The target is a HEPN domain-containing protein from Pseudoalteromonas.

Target sequence: MSNTEINSHRMQTEEARRSSTSYWFGVAGKVIEDKLHQELSKNNTSYGWLFTPLVVLISFSCEAGLKSLLLKSNKQPKKTHDLFKLFTELDADTQDRIKKNIKSTEFEATLIKSSKTFEEWRYLESKAEGQKLNANLLFLKELNTGIHECLGVPSPFNHS

Starting nanobody, numbered sequentially along the chain: QVQLQESGGGLVAAGGSLRLSCAASGNISDFILVGWYRQAPGKERELVASILSDGITVYADSVKGRFTISRDNAKNTVYLAMASLKPEDTAVYYCAALVELAIGGNFFRPENLDYWGQGTQVTVSS

Backbone model:
């Protein structure tokens, strides 16, 4: 293989791994969401703790999916967890496809607020005592669905 | 700083209905949850109903089937429809919101909520 062929194969392999990661972390998020909803419907409110791993799984699924889309368009993703930075590197057509079913009229502002969710939520134990965090679960699920549509994988967070 | 304002309380006969409203000054689509809590004289505040950002609802067992929580994001308002009211439902009803989650808390417990309204009295006569 030439050096160009070796690099193309590496990017295709990385694209496939990140697409698979995005899908299966989304599926894991759906499993957690289903358990959370099942237990809350029984008034078992202590299961509210599942909100944290759900946010982590969905936000990481979004990150891996965005990186896979970049590789699919022959762009090497930056090493970042920032969803806004990754999204803005996508070509305009892919951005529009992701936005198609997102209901927010303030997509950019909501994405910026959500952009560091994985980074902030996976290390809760390292946060200062009393520190608080926000997450917009509905937006993250809609973003994940749009990313998975563009990847051509099933969406674990169907419209209900 | 989020402000919550309840309305819709009052005196109602047993078996009657009321609809409470909670108007928020902030964008409620950014909240983790909004909930209704109540406090009867001499009792602690207790969860009545809550709605999470993805639309899942939680109800106290004592109100299941009689009360319905809903939200209208365009109006920044959360509602509590109360039907088949009983004298035991007599309390001050508070709207509360969780915007940011603190480590270690059950986020339905009153002490973990970020913002509270001033409360609205509901009195159910026998």
């Amino acid at each position: 293989m030439s050096n160009t062929e070796i690099n193309s194969h590496r990017m295709q392999t990385e694209e496939a791994r990140r697409s698979s990661t995005s899908y299966w972390f989304g599926v894991a998020g759906k499993v957690i969401e289903d358990k959370l909803h099942q237990e809350l419907s029984k008034n078992n409110t202590s299961y509210g703790w599942l909100f944290t791993p759900l946010v982590v799984l969905i936000s990481f699924s979004c990150e891996a999916g965005l990186k896979s889309l970049l590789l699919k368009s022959n762009k090497q993703p930056k090493k970042t967890h920032d969803l806004f930075k990754l999204f803005t590197e996508l070509d305009a057509d892919t951005q529009d496809r992701i936005k198609k079913n997102i209901k927010s009229t303030e997509f950019e502002a909501t994405l910026i607020k959500s952009s560091k969710t994985f980074e902030e939520w996976r290390y809760l134990e390292s946060k200062a005592e009393g520190q608080k965090l926000n997450a917009n679960l509905l937006f993250l699920k809609e973003l994940n669905t749009g990313i998975h549509e563009c990847l051509g994988v099933p969406s674990p967070f169907n419209h209900s | 700083q989020v402000q919550l304002q309840e309305s819709g309380g009052g005196l109602v006969a047993a078996g009657g209905s009321l609809r409470l409203s909670c108007a928020a000054s902030g964008n409620i689509s950014d909240f983790i949850l909004v909930g209704w809590y109540r406090q009867a004289p001499g009792k602690e505040r207790e969860l009545v109903a809550s709605i999470l950002s993805d639309g899942i609802t939680v109800y106290a067992d004592s109100v299941k089937g009689r009360f319905t929580i809903s939200r209208d994001n365009a109006k920044n308002t959360v509602y509590l429809a109360m039907a088949s009211l009983k004298p035991e439902d007599t309390a001050v009803y508070y709207c509360a919101a969780l915007v940011e989650l603190a480590i270690g808390g059950n986020f339905f417990r009153p002490e973990n909520l970020d913002y509270w309204g001033q409360g609205t009295q509901v009195t159910v006569s026998s």

All structures here are computed, and every statement about binding is a prediction drawn from their interfaces rather than a measurement.

D30H/I32V/L101Y is predicted to leave binding essentially unchanged. In the starting binder, CDR1's Asp30 forms a salt bridge with target Lys113, its neighbor Ile32 rests on target Phe51, and CDR3's Leu101 lies against target Trp121. The variant has no reliable pose, so the fate of these contacts is unknown. The starting design stays.

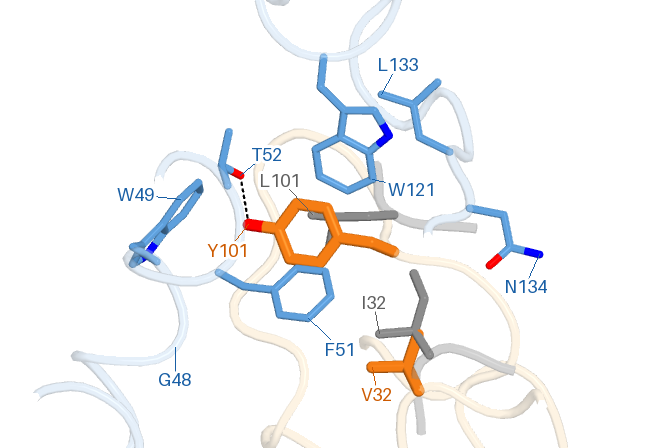
L101Y and I32V near target Phe51, Trp121 and Leu133, with old side chains gray, new ones orange and target residues blue. Here and below, any dashes link polar atoms that lie close in one sampled model; the text goes by what most predictions agree on, which may be fewer bonds.

For V58Q, predicted affinity stays about level with the best design so far. Binder Val58, in CDR2, touches target Leu40. Glutamine is longer and can form hydrogen bonds, but the model cannot place this variant confidently enough to show whether it does. Valine remains.

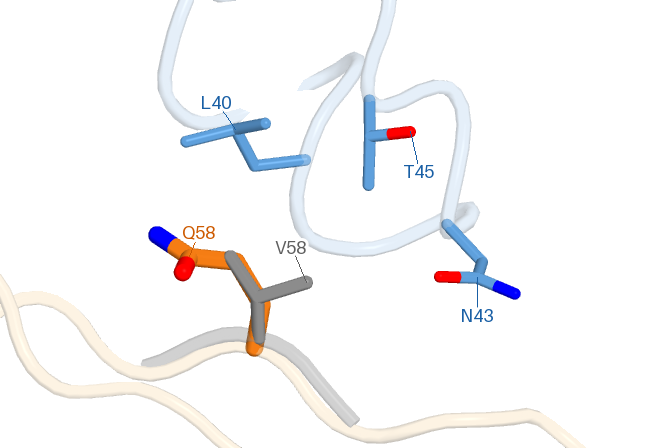
V58Q laid onto the earlier design's pose, with target Leu40, Asn43 and Thr45.

With A102L, the nanobody is expected to bind much as before. Ala102 in CDR3 touches target Lys132; leucine keeps that contact and reaches Gly130, while binder Ile103 trades target Lys127 for Gln131. This polar target loop probably offers a larger hydrophobic group little to bury. The mutation is dropped.

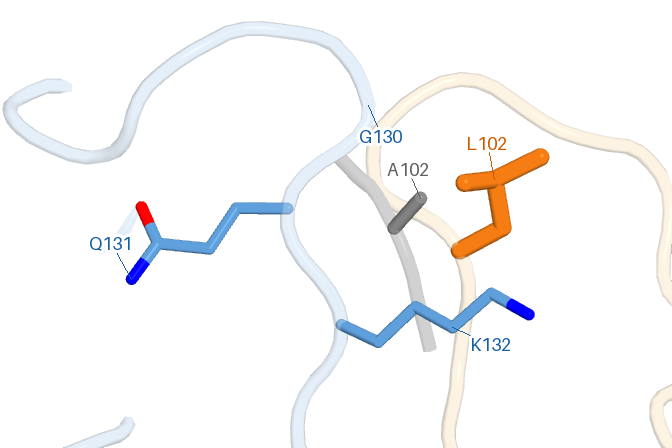
A102L beside target Gly130, Gln131 and Lys132.

D114V weakens predicted binding and is discarded. The binder's Asp114, late in CDR3, forms a salt bridge with target Lys132. The variant's pose is uncertain, but valine has no charge to offer the lysine, so losing that pairing is a likely cause.

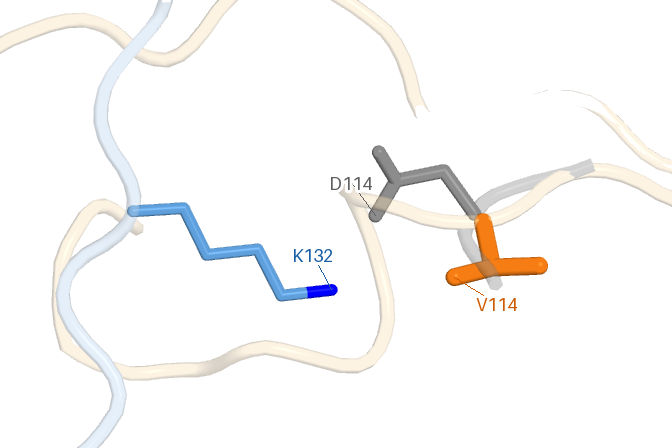
D114V laid onto the earlier design's pose, with target Lys132.

I32L brings no real change in computed affinity. Leucine sits against target Phe51 just as isoleucine does, suggesting that either hydrophobic shape serves. Elsewhere, CDR1 loses backbone hydrogen bonds to target Asn134 and Asn136, while CDR3 gains contacts with target Thr45, Leu133 and Asn134. These shifts may cancel, and Ile32 stays.

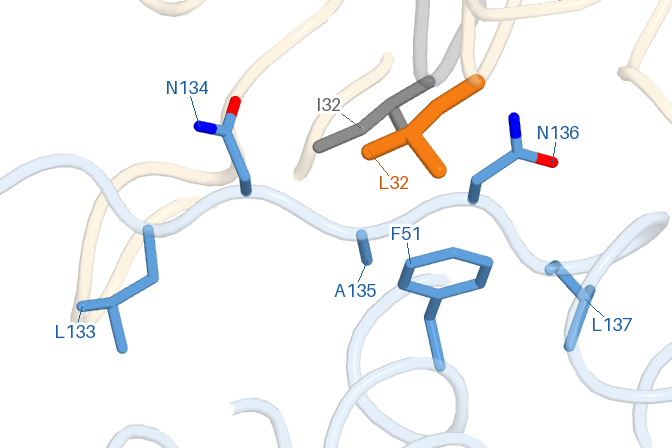
I32L with target Phe51 and the stretch from Leu133 to Leu137.

I56R makes the nanobody a poorer binder in the prediction. Ile56 in CDR2 lies against His37 and Leu40 on a target helix. No dependable pose emerges for the variant, but a long, charged arginine plausibly fits this patch less well than a compact hydrocarbon. Isoleucine is retained.

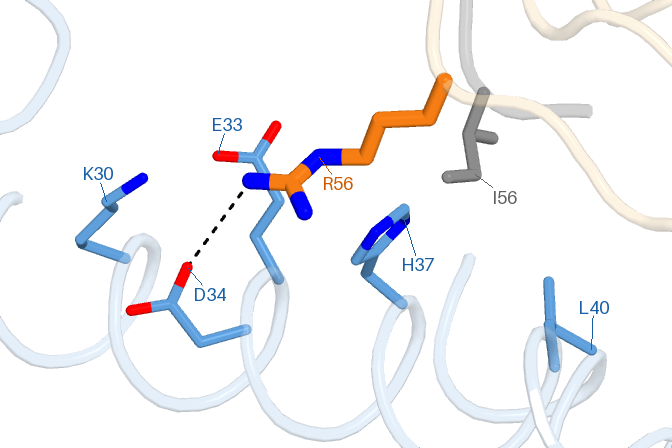
I56R near target Glu33, Asp34, His37 and Leu40.

G105R is predicted to strengthen binding. Gly105 in CDR3 only grazes target Trp49, whereas arginine reaches target Glu129 and forms a salt bridge. Next door, binder Asn106 gains a hydrogen bond to target Thr45. Giving a nearly idle position a complementary charge probably explains the gain, and this becomes the best design so far.

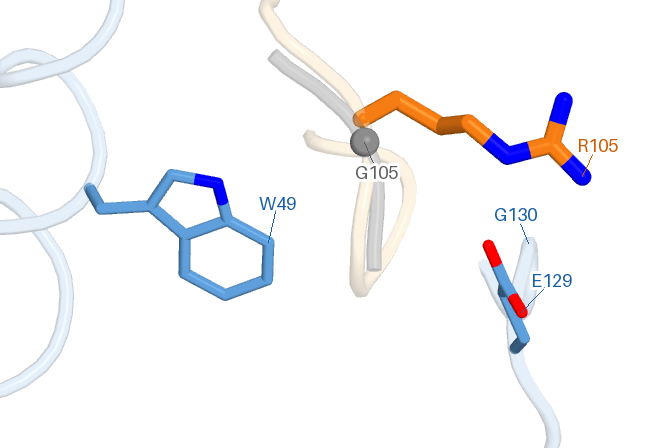
G105R with target Trp49, Glu129 and Gly130.

For V58Q/I103L/F108W, modelled affinity falls below the best design so far. Binder Gln58 keeps target Leu40 and adds a hydrogen bond to Asn43. In CDR3, Leu103 keeps isoleucine's contacts with target Leu124 and Gln131 but exchanges Leu133 for Lys127, and Trp108 adds target Gly48 to phenylalanine's Leu40 and Thr45. These mostly favorable-looking contacts do not explain the decline, and the set is not adopted here.

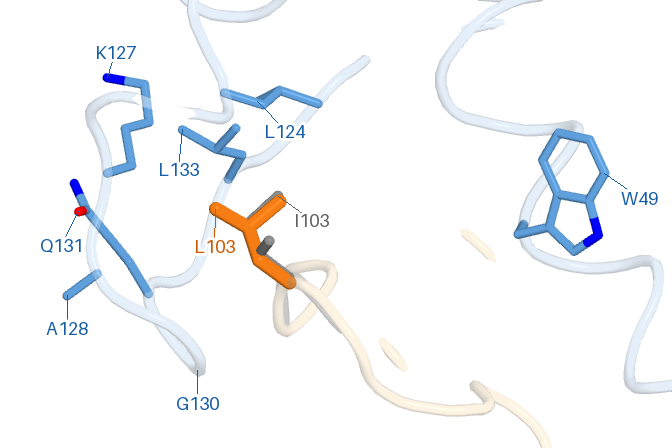
I103L among target Leu124, Lys127, Gln131 and Leu133.

With D30S/G104T/F108L, the nanobody is expected to bind far worse. Serine cannot reproduce binder Asp30's salt bridge with target Lys113. Threonine adds bulk where CDR3's Gly104 skims target Trp49 and Glu129, and leucine offers less surface than Phe108 to target Leu40 and Thr45. Any of these could contribute, and there is no trustworthy pose to inspect. All three are dropped.

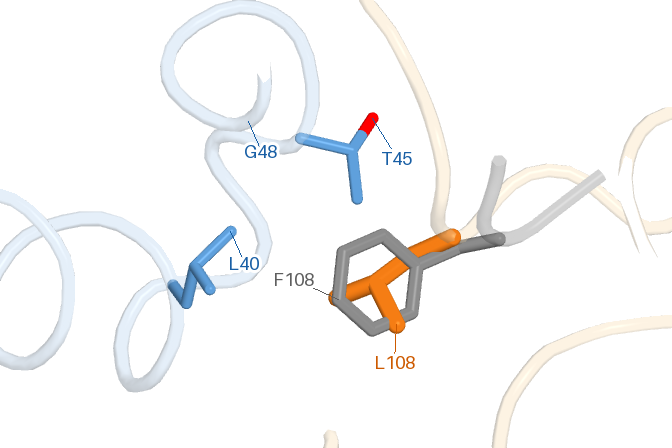
F108L with target Leu40, Thr45 and Gly48.

E100M/L101S sharply weakens predicted binding. In CDR3, Glu100 lies against target Lys132, and Leu101 makes a backbone-to-backbone hydrogen bond with target Leu133. Methionine removes a negative charge beside the lysine, while serine removes a hydrophobic side chain and may loosen the backbone pairing. The variant cannot be placed reliably and the two effects cannot be separated. Neither mutation is kept.

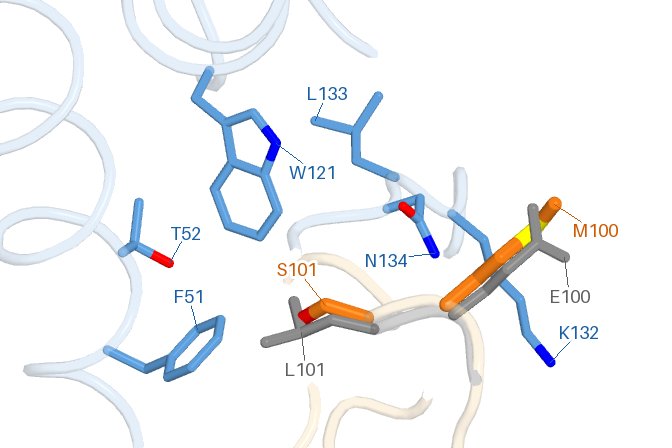
L101S and E100M near target Phe51, Trp121, Lys132 and Leu133.

For L98A/N106D, computed affinity declines. Position 98 in CDR3 has no consistent target contact as leucine or alanine, though it could support the loop. Binder Asn106 hydrogen-bonds to target Thr45, whereas aspartate, lacking the amide's hydrogen donor, only brushes Thr45 and Trp49. The binder also loses its salt bridge to target Lys113, and new hydrogen bonds to His37 and Asn43 apparently do not compensate. The pair is set aside.

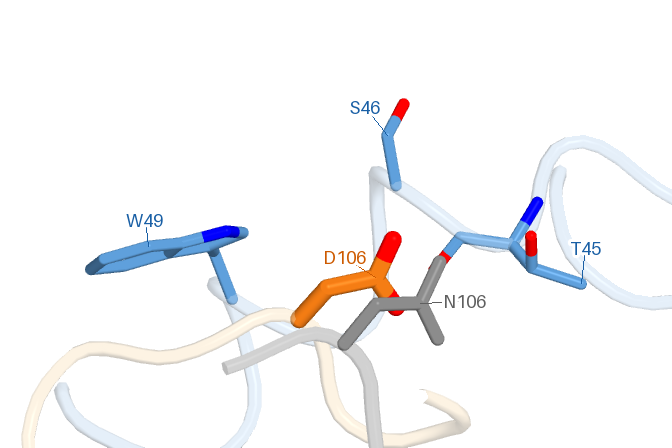
N106D with target Thr45, Ser46 and Trp49.

S53D/F107P makes the nanobody bind far better in the prediction. Ser53 in CDR2 hardly reaches target Leu137 and Leu138, while aspartate settles against Leu138. In CDR3, Pro107 retains phenylalanine's contacts with target Gly48 and Phe51. Binder Gly104 gains a backbone hydrogen bond to target Thr52, and Asn106 now bonds to the backbone of target Thr45. Proline may steady the loop while aspartate improves the CDR2 fit, but neither is tested alone. Both join G105R in the best design so far.

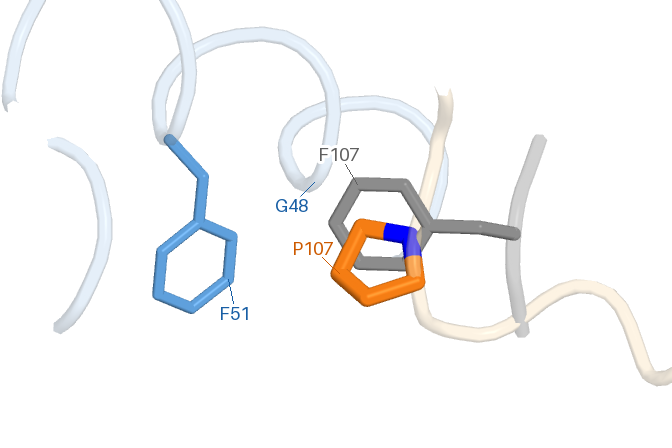
F107P against target Gly48 and Phe51.

I103F is predicted to weaken binding. In the current design, binder Ile103 nestles against target Val55, Thr117 and Leu133. Phenylalanine keeps the backbone hydrogen bond with Leu133, but its side chain meets target Thr52, Trp121 and Leu124 instead. The rigid ring may be too bulky for isoleucine's niche and fit its new surroundings imperfectly. It is not carried forward.

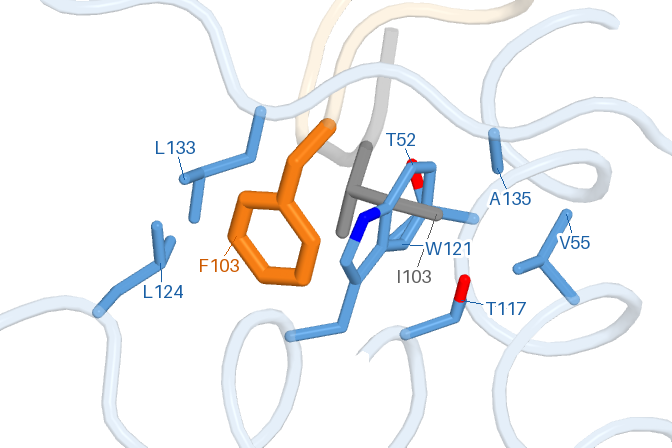
I103F among target Thr52, Val55, Thr117, Trp121, Leu124 and Leu133.

For V58Q/I103L/F108W, now added to the design carrying Asp53 and Pro107, predicted affinity improves. Binder Gln58 touches target Leu40 and Thr45 and hydrogen-bonds to Asn43. Leu103 gives up isoleucine's contacts, including the backbone bond to target Leu133, and lies against Trp121 and Leu124. Trp108 covers the same target residues as phenylalanine, and binder Leu52 and Leu101 gain contacts with target Leu137 and Trp121, respectively. Since this set lowered predicted affinity earlier, its value seems to depend on the surrounding loops. All three mutations are kept, with no way to divide the credit.

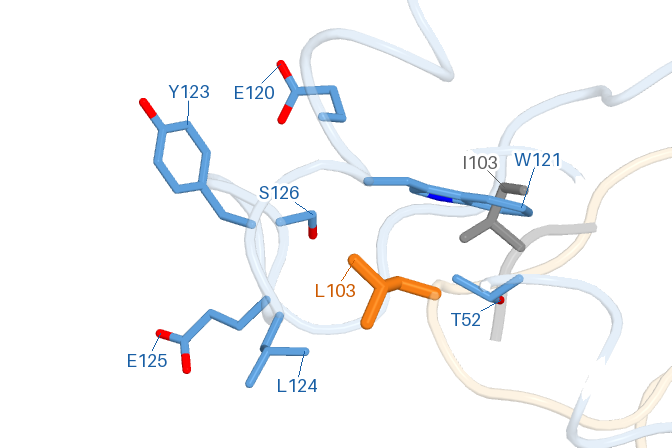
I103L with target Glu120, Trp121, Tyr123 and Leu124.

With I32R/L101I/A102G, the nanobody is expected to bind much more weakly. Binder Ile32 rests on target Phe51 and Ala135; arginine abandons both and brings a positive charge close to target Lys113. Binder Ile101 loses leucine's contact with target Trp121, and Gly102 barely meets the target where alanine touched Gly130. The pose shifts, and binder Asp30 loses its salt bridge to Lys113. Repulsion and poorer packing could both be responsible, and the variant is discarded.

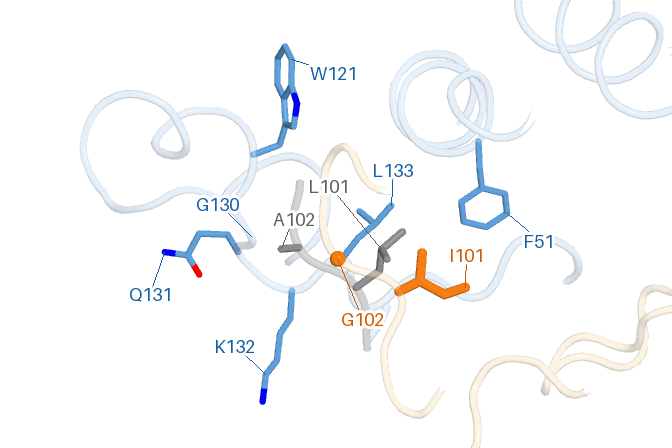
L101I and A102G near target Phe51, Trp121 and Gly130 through Leu133.

The best design overall carries S53D/V58Q/I103L/G105R/F107P/F108W. It has a confidently modelled interface and is predicted to bind far better than the starting nanobody.

Final sequence: QVQLQESGGGLVAAGGSLRLSCAASGNISDFILVGWYRQAPGKERELVASILDDGITQYADSVKGRFTISRDNAKNTVYLAMASLKPEDTAVYYCAALVELALGRNPWRPENLDYWGQGTQVTVSS

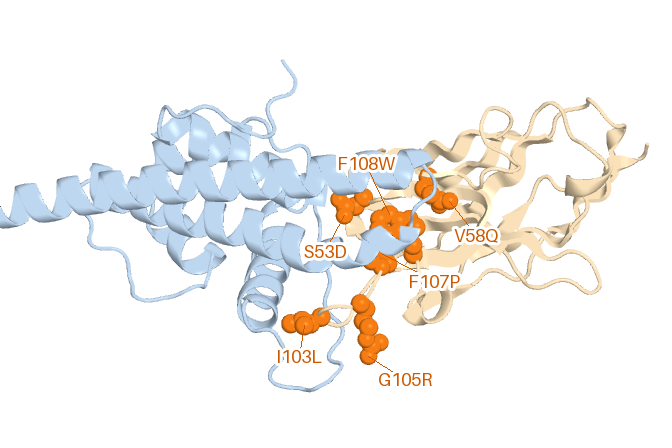
The final complex, with the target pale blue, the binder pale orange and side chains that differ from the start as orange spheres.

The predictions favor a binder that covers this target's hydrophobic patches with well-fitted side chains. Binder position 32 takes isoleucine or leucine against target Phe51, and Ile56 suits target His37. In CDR3, Leu101 and Leu103 cover target Trp121, Phe51 and Leu124, Pro107 sits on Gly48 and Phe51, and an aromatic residue at 108 covers Leu40 and Thr45.

Around these patches, the models favor acidic binder residues facing target lysines: Asp30 with Lys113, Asp54 with Lys141 and Asp114 with Lys132. Binder Asp53, Gln58 and Asn106 supply hydrogen bonds to the target at Leu137 and Leu138, Asn43, and Thr45, respectively, while the CDR3 backbone bonds to target Thr52, Leu133 and Asn134. Arginine at binder position 105 is favored too, although its salt bridge to target Glu129 is not evident in the final model.

The predictions argue against arginine at binder position 56, phenylalanine at 103 and valine in place of Asp114. Arginine at 32, serine at 101 and aspartate at 106 are also suspect, though each appears only alongside other mutations. Finally, the same mutations can lower predicted affinity in one design and raise it in another, so a combination deserves a second look once the loops around it have changed.